Student: A tryptophan sits in a loop at this site on our target, a bacterial MBL fold metallo-hydrolase.

The target sequence is: MIIHTIHVGITQTNCYVVGCEETHEGVVIDPGGHPQRILKVVEESGLTIRYILNTHCHFDHMGANAEIVAATGAPLALHPAELPMLQARGGAALFGVQVNESPMPDIELEPGQVLKVGTLRFQVLHTPGHSPGSVTFYSEEEGVAFDGDVLFQMGIGRTDLPGGSFDTLMHSIREVLFTMPDETTIYSGHGPKTTVGHEKRSNPWLK

The starting nanobody is: QVQLQESGGGLVQPGGSLRLSCAASGTIFRFLELGWYRQAPGKERELVASITAFGITYYAESVEGRFTISRDNVKNTLYLQMNSLKPEDTAMYYCRDIEGGSWGQGTQVTVSS

Folding the sequences together gives this model.
Amino acid sequence: MIIHTIHVGITQTNCYVVGCEETHEGVVIDPGGHPQRILKVVEESGLTIRYILNTHCHFDHMGANAEIVAATGAPLALHPAELPMLQARGGAALFGVQVNESPMPDIELEPGQVLKVGTLRFQVLHTPGHSPGSVTFYSEEEGVAFDGDVLFQMGIGRTDLPGGSFDTLMHSIREVLFTMPDETTIYSGHGPKTTVGHEKRSNPWLK
Amino acid sequence: QVQLQESGGGLVQPGGSLRLSCAASGTIFRFLELGWYRQAPGKERELVASITAFGITYYAESVEGRFTISRDNVKNTLYLQMNSLKPEDTAMYYCRDIEGGSWGQGTQVTVSS
């Protein structure tokens, strides 16, 4: 599995360019800004983009959707509960920020759905609480999950934005993420990667 | 990348007060969710208090009513006002950009018994 982390936008969102080593098919996860920087990584990696994925539709995760769709021709996929936020430009106005409108998704993700990217398989897991339609893209075979803003190293996603719920977020972490093997690597929407095992032992929010 | 620098630690008697500061640079401060954590020798790092970009606060039960977290978005500075200090508050105190994962270097608070 090829994984490139690109820090994008004014919030330094982790945009992931992920690819199958065998077929060079890939995905772009959370293109939140800096579309030229993302596209340069896609070009240099030699990847053919099969999906543009949003873990959720806050502005810093969707802000470059339009540019990446236009350049790659790839379908945009996201959970339908995120559509009000997507159509409100990811809530950028709450922060005094402007972002471009996103196209509507070509694919509305369903919990339990499997996305195939070459030989890679990503299970779509519903992990709400930071937002109502937050999803995690989980590859069991590769031992990795891209969870957006659900679980951070020594932190958790905020729940004070519209549609957020602390109790829902805690359920998603404990009953979805923490059921994965302890060695599973979590690629968060911000900050450093972590593991399920590390956060079970050490995350002060979850003790 | 966010860079964080704590200050204001020191030696204080029980019942005393300290104010910790954390200066931030390298990002847009007003967007950050920020927290104070502490670590006593041989113990795990624990959350003390947090504050969202919109000023919503959280406090650990052990410090509620004694500590006050605040932020100054003009000076790009996070604060922790610590009143009624106890020996069990002795620790290295760290500020953190909770989402971005950056830690400060820490400031020592020692409450002598």

How does that tryptophan meet the binder?

Tutor: It is Trp205, numbering each chain sequentially, and the binder's Tyr37, Leu47 and Ser50 contact it. All structures and binding outcomes here are computed predictions, not assay results. Each candidate is compared with the reference, the best design so far.

Student: The binder's Ser50, in CDR2, rests against Trp205. How would you rate Ser50→Glu for predicted affinity?

Tutor: Negative, most likely. Glutamate still meets the ring and contacts appear elsewhere, but the binder's Tyr37 loses its hydrogen bond to Trp205. A longer, charged side chain may unsettle this aromatic patch.

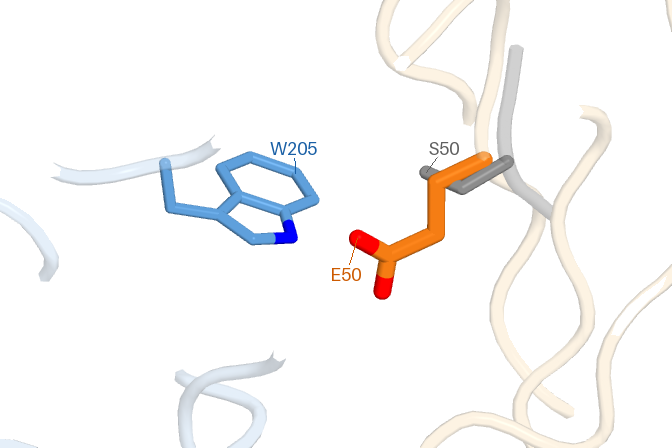
Ser50→Glu beside the target's Trp205, with the old side chain gray, the new one orange and target residues blue. Only one of the repeated predictions is pictured each time, with dashes for its possible hydrogen bonds; the text counts only contacts that most of the models share.

Student: Ile98, in CDR3, only grazes the target's Phe152, Gly155, Ile156 and Trp205. How does Ile98→Phe stack up against the reference?

Tutor: Far behind it in predicted binding. No reliable bound arrangement emerges, so I can only infer that the ring is too bulky there.

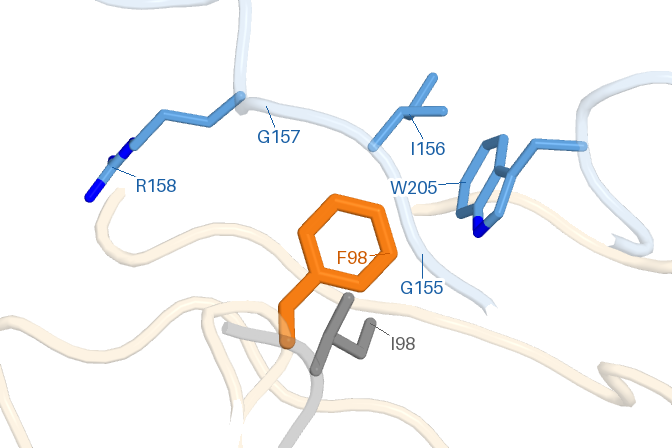
Ile98→Phe with the target's Gly155, Ile156, Gly157, Arg158 and Trp205.

Student: Phe31, in CDR1, lies against the target's Ile10, Thr11, Phe95 and Val97. Is Phe31→Leu an upgrade?

Tutor: Yes, a predicted upgrade, and it becomes the reference. Leucine keeps Ile10 and Phe95, while the binder's Tyr58 gains contact with Trp205. A smaller hydrophobic side chain may let the nanobody settle more comfortably.

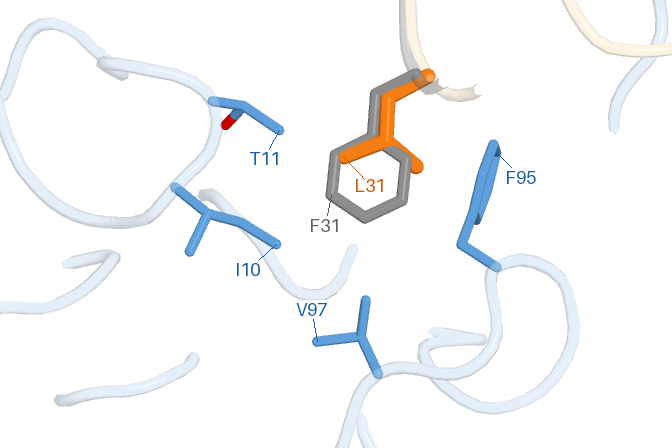
Phe31→Leu with the target's Ile10, Thr11, Phe95 and Val97.

Student: With Leu31 in place, Ser50 still touches Trp205. Can Ser50→Glu be regarded as beneficial now?

Tutor: No, it is predicted to be strongly detrimental. Glutamate keeps the contact, but Tyr37 again loses its hydrogen bond to Trp205, suggesting the same poor fit.

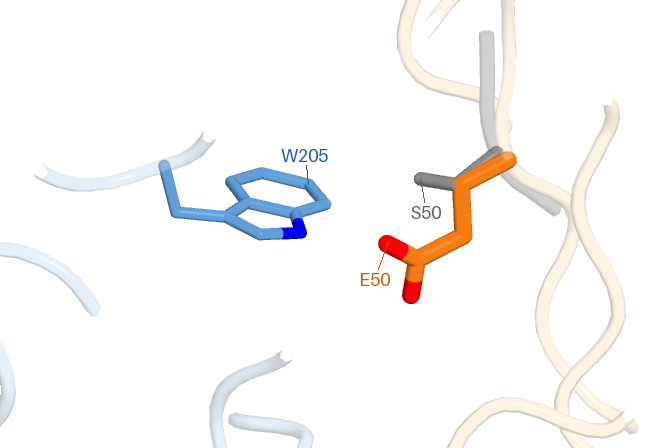
Ser50→Glu beside the target's Trp205.

Student: Glu99, in CDR3, contacts the target's Phe152 and His190, near the similarly charged Asp149. Would Glu99→Pro improve our hit?

Tutor: No, a predicted setback. Proline keeps both contacts and removes the charge. Despite gains elsewhere, the binder's Tyr37 and Tyr58 lose interactions with Trp205, and its Arg96 loses a hydrogen bond to the target's Met154 backbone. Replacing glutamate may shift the loop.

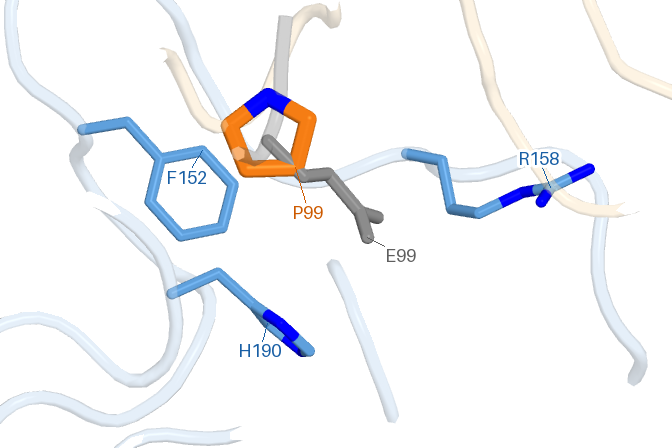
Glu99→Pro with the target's Phe152, Arg158 and His190.

Student: Ala53, in CDR2, brushes the target's Phe95 and Arg158. How would you rate Ala53→Lys?

Tutor: Strongly negative for predicted affinity. Lysine lies against Phe95 but brings a positive charge close to Arg158, which probably repels it.

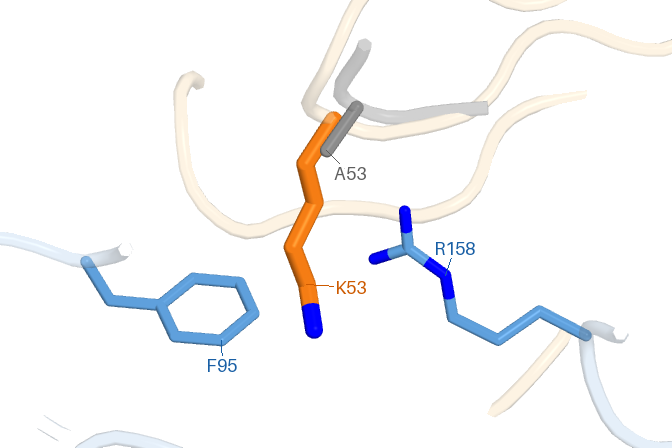
Ala53→Lys with the target's Phe95 and Arg158.

Student: Arg30, in CDR1, hydrogen-bonds to the target's Phe95 backbone, and Thr52, in CDR2, touches and hydrogen-bonds to its Asp160. How do Arg30→Tyr and Thr52→Leu together stack up?

Tutor: Behind the reference, by prediction. Tyrosine only skims Phe95, and leucine touches Asp160 without bonding. Losing those hydrogen bonds may be the cost, but this candidate cannot separate the mutations.

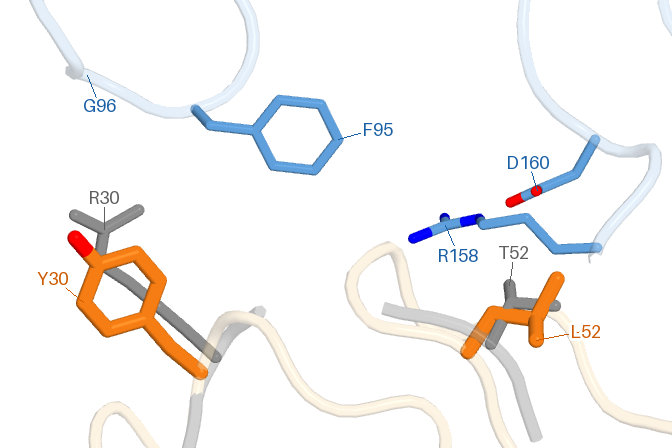
Arg30→Tyr and Thr52→Leu with the target's Phe95, Gly96, Arg158 and Asp160.

Student: Back to Ser50, against Trp205. Is Ser50→Gly an upgrade?

Tutor: No, a predicted downgrade. Glycine makes no consistent target contact, and the hydrogen bond from Tyr37 to Trp205 disappears. Serine seems to fill a small space that glycine leaves empty and glutamate crowds.

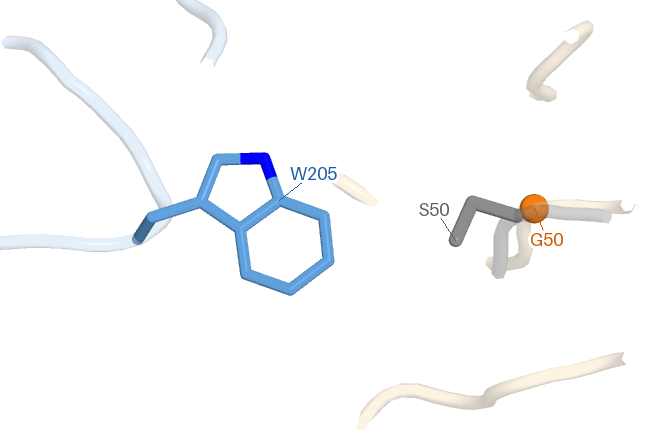
Ser50→Gly beside the target's Trp205.

Student: Can Arg30→Asn, on its own, be regarded as beneficial, given arginine's bond to the Phe95 backbone?

Tutor: No, it is predicted to be inconsequential, so Arg30 stays. Asparagine has no lasting target contact, while the backbone of the binder's Leu31 gains a hydrogen bond to the target's Arg158. Arginine's bond appears dispensable or compensated for.

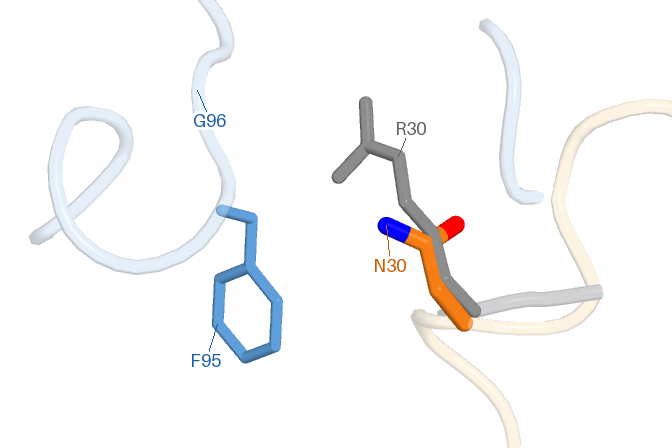
Arg30→Asn with the target's Phe95 and Gly96.

Student: Phe54, in CDR2, nestles against the target's Leu94, Phe95 and Leu161. Would Phe54→Leu improve our hit?

Tutor: Yes, a predicted improvement, and it is carried forward. Leucine retains only Phe95, so the contacts don't explain the gain. Perhaps its shape fits this hydrophobic patch with less strain.

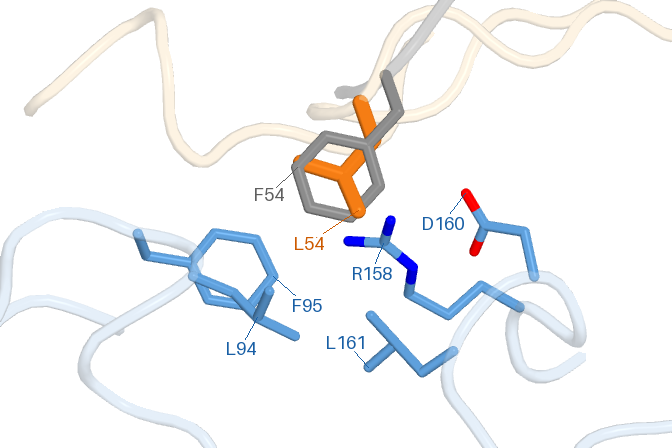
Phe54→Leu with the target's Leu94, Phe95, Arg158, Asp160 and Leu161.

Student: Glu33, in CDR1, lies along the target's Arg158 and forms a salt bridge with it. Ile56, in CDR2, touches the target's Asp160. How would you rate Glu33→Tyr with Ile56→Pro?

Tutor: Positive, most likely, and both join the reference. Tyrosine contacts Arg158 without the salt bridge, and proline still meets Asp160. An aromatic ring can interact favorably with arginine, and proline may stiffen the loop, but neither can be credited alone.

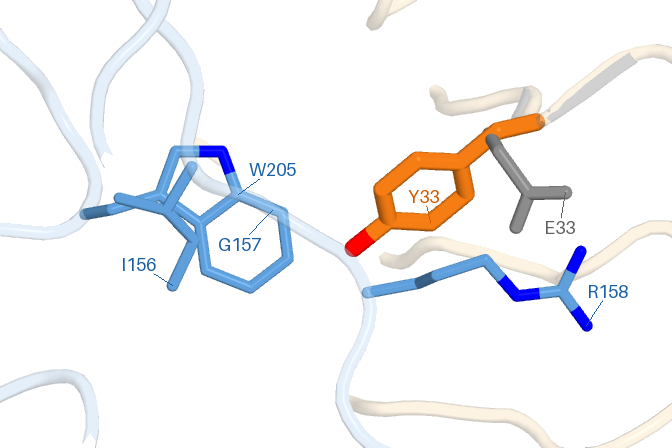
Glu33→Tyr and Ile56→Pro with the target's Ile156, Gly157, Arg158 and Trp205.

Student: Glu99 remains near Asp149, touching Phe152 and His190, and now has a backbone-to-backbone hydrogen bond with the target's Gly191. How does Glu99→Ile stack up?

Tutor: Far behind in predicted binding. Isoleucine keeps Phe152 and His190 but loses the Gly191 bond. The binder gains contacts with the target's Pro204 and Trp205, while Thr52 slips off Arg158 and Arg96 stops resting against Met154. Like proline, isoleucine restricts the backbone, which may outweigh any relief of charge repulsion.

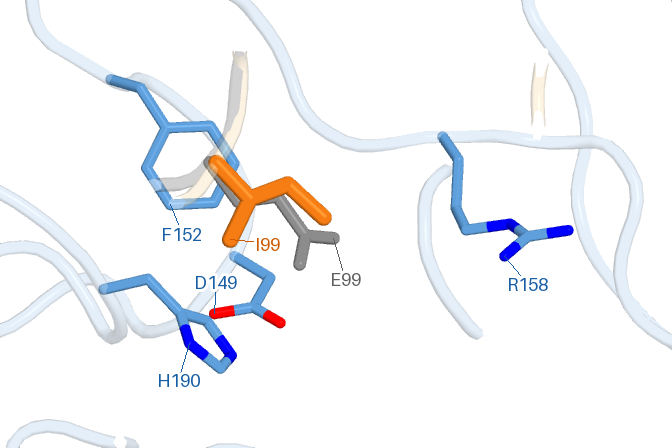
Glu99→Ile with the target's Asp149, Phe152, Arg158 and His190.

Student: Ile28, in CDR1, leans on the target's Ile10. Is Ile28→Leu an upgrade?

Tutor: No, a sideways move in the predictions, so Ile28 stays. Leucine makes only glancing contact with Ile10, suggesting that close packing here matters little.

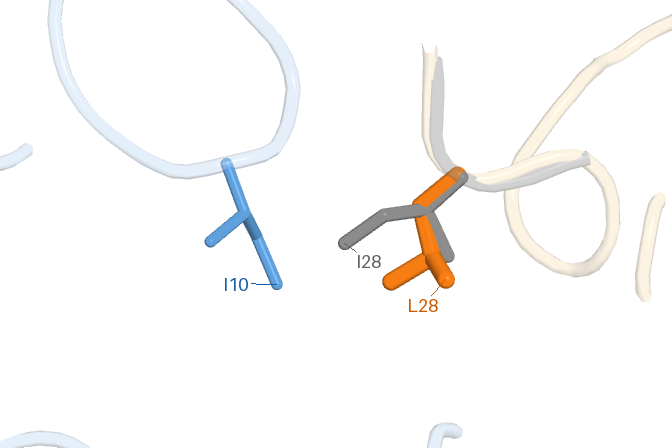
Ile28→Leu beside the target's Ile10.

Student: Ser50 still meets Trp205 in this reference. Can Ser50→Gly be regarded as beneficial here?

Tutor: No, it is predicted to be detrimental. Glycine scarcely reaches Trp205, and Thr52 loses contact with Arg158, despite gains elsewhere. Tyr37 keeps its hydrogen bond this time, so serine's own fit probably matters.

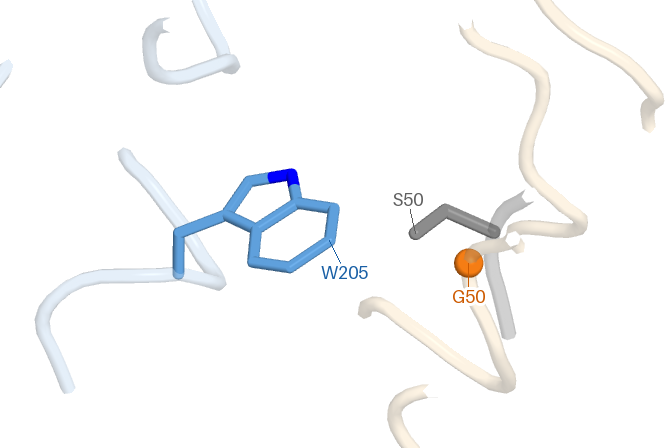
Ser50→Gly beside the target's Trp205.

Student: Leu54 sits against the target's Phe95. Would Leu54→Ile improve our hit?

Tutor: No, a predicted setback. Isoleucine keeps Phe95 and also touches Asp160. Branching nearer the backbone may fit less well, pressing a nonpolar group toward that charge.

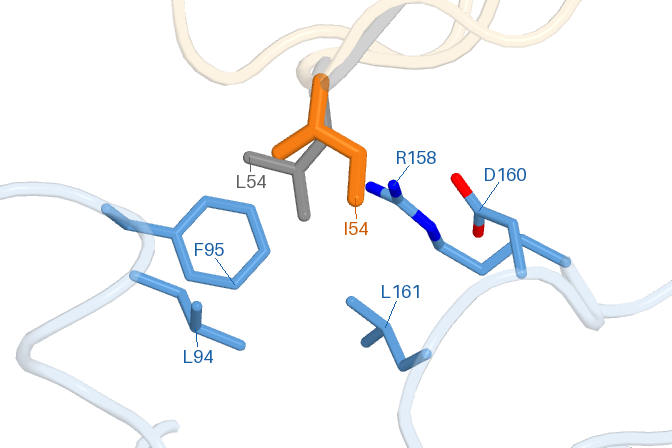
Leu54→Ile with the target's Leu94, Phe95, Arg158, Asp160 and Leu161.

Student: Which design is best overall?

Tutor: The one carrying Phe31→Leu, Glu33→Tyr, Phe54→Leu and Ile56→Pro. It is predicted to bind far better than the start, with a confidently modelled interface.

Its sequence is: QVQLQESGGGLVQPGGSLRLSCAASGTIFRLLYLGWYRQAPGKERELVASITALGPTYYAESVEGRFTISRDNVKNTLYLQMNSLKPEDTAMYYCRDIEGGSWGQGTQVTVSS

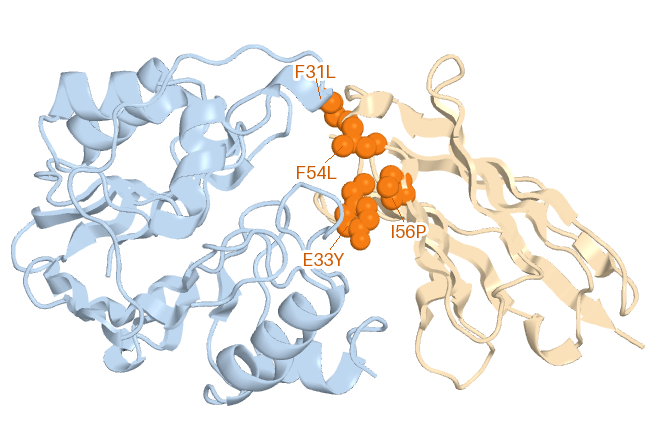
The whole final complex, with the target pale blue, the binder pale orange and side chains that differ from the start as orange spheres.

Student: What does this target want from a binder?

Tutor: The predictions favor a small serine at binder position 50, joining Tyr37, Leu47 and Tyr58 around the target's Trp205. Against the target's Phe95, they prefer leucine to phenylalanine at 31 and 54, and alanine to lysine at 53. Along its Arg158 and Asp160, they favor Tyr33 and Pro56 as a pair, with Thr52 supplying a hydrogen bond.

The binder's Glu99 is worth keeping against the target's Phe152 and His190, despite nearby Asp149. The binder's Arg96 and Trp103 meet Met154, and its Glu44 pairs with Lys207, though none of these was varied. Positions 28 and 30 each tolerate a substitution.

The predictions argue against glutamate or glycine at 50, a bulky ring at 98, added positive charge beside Arg158, isoleucine at 54, and proline or isoleucine at 99. Here, fit appears to matter more than extra contacts.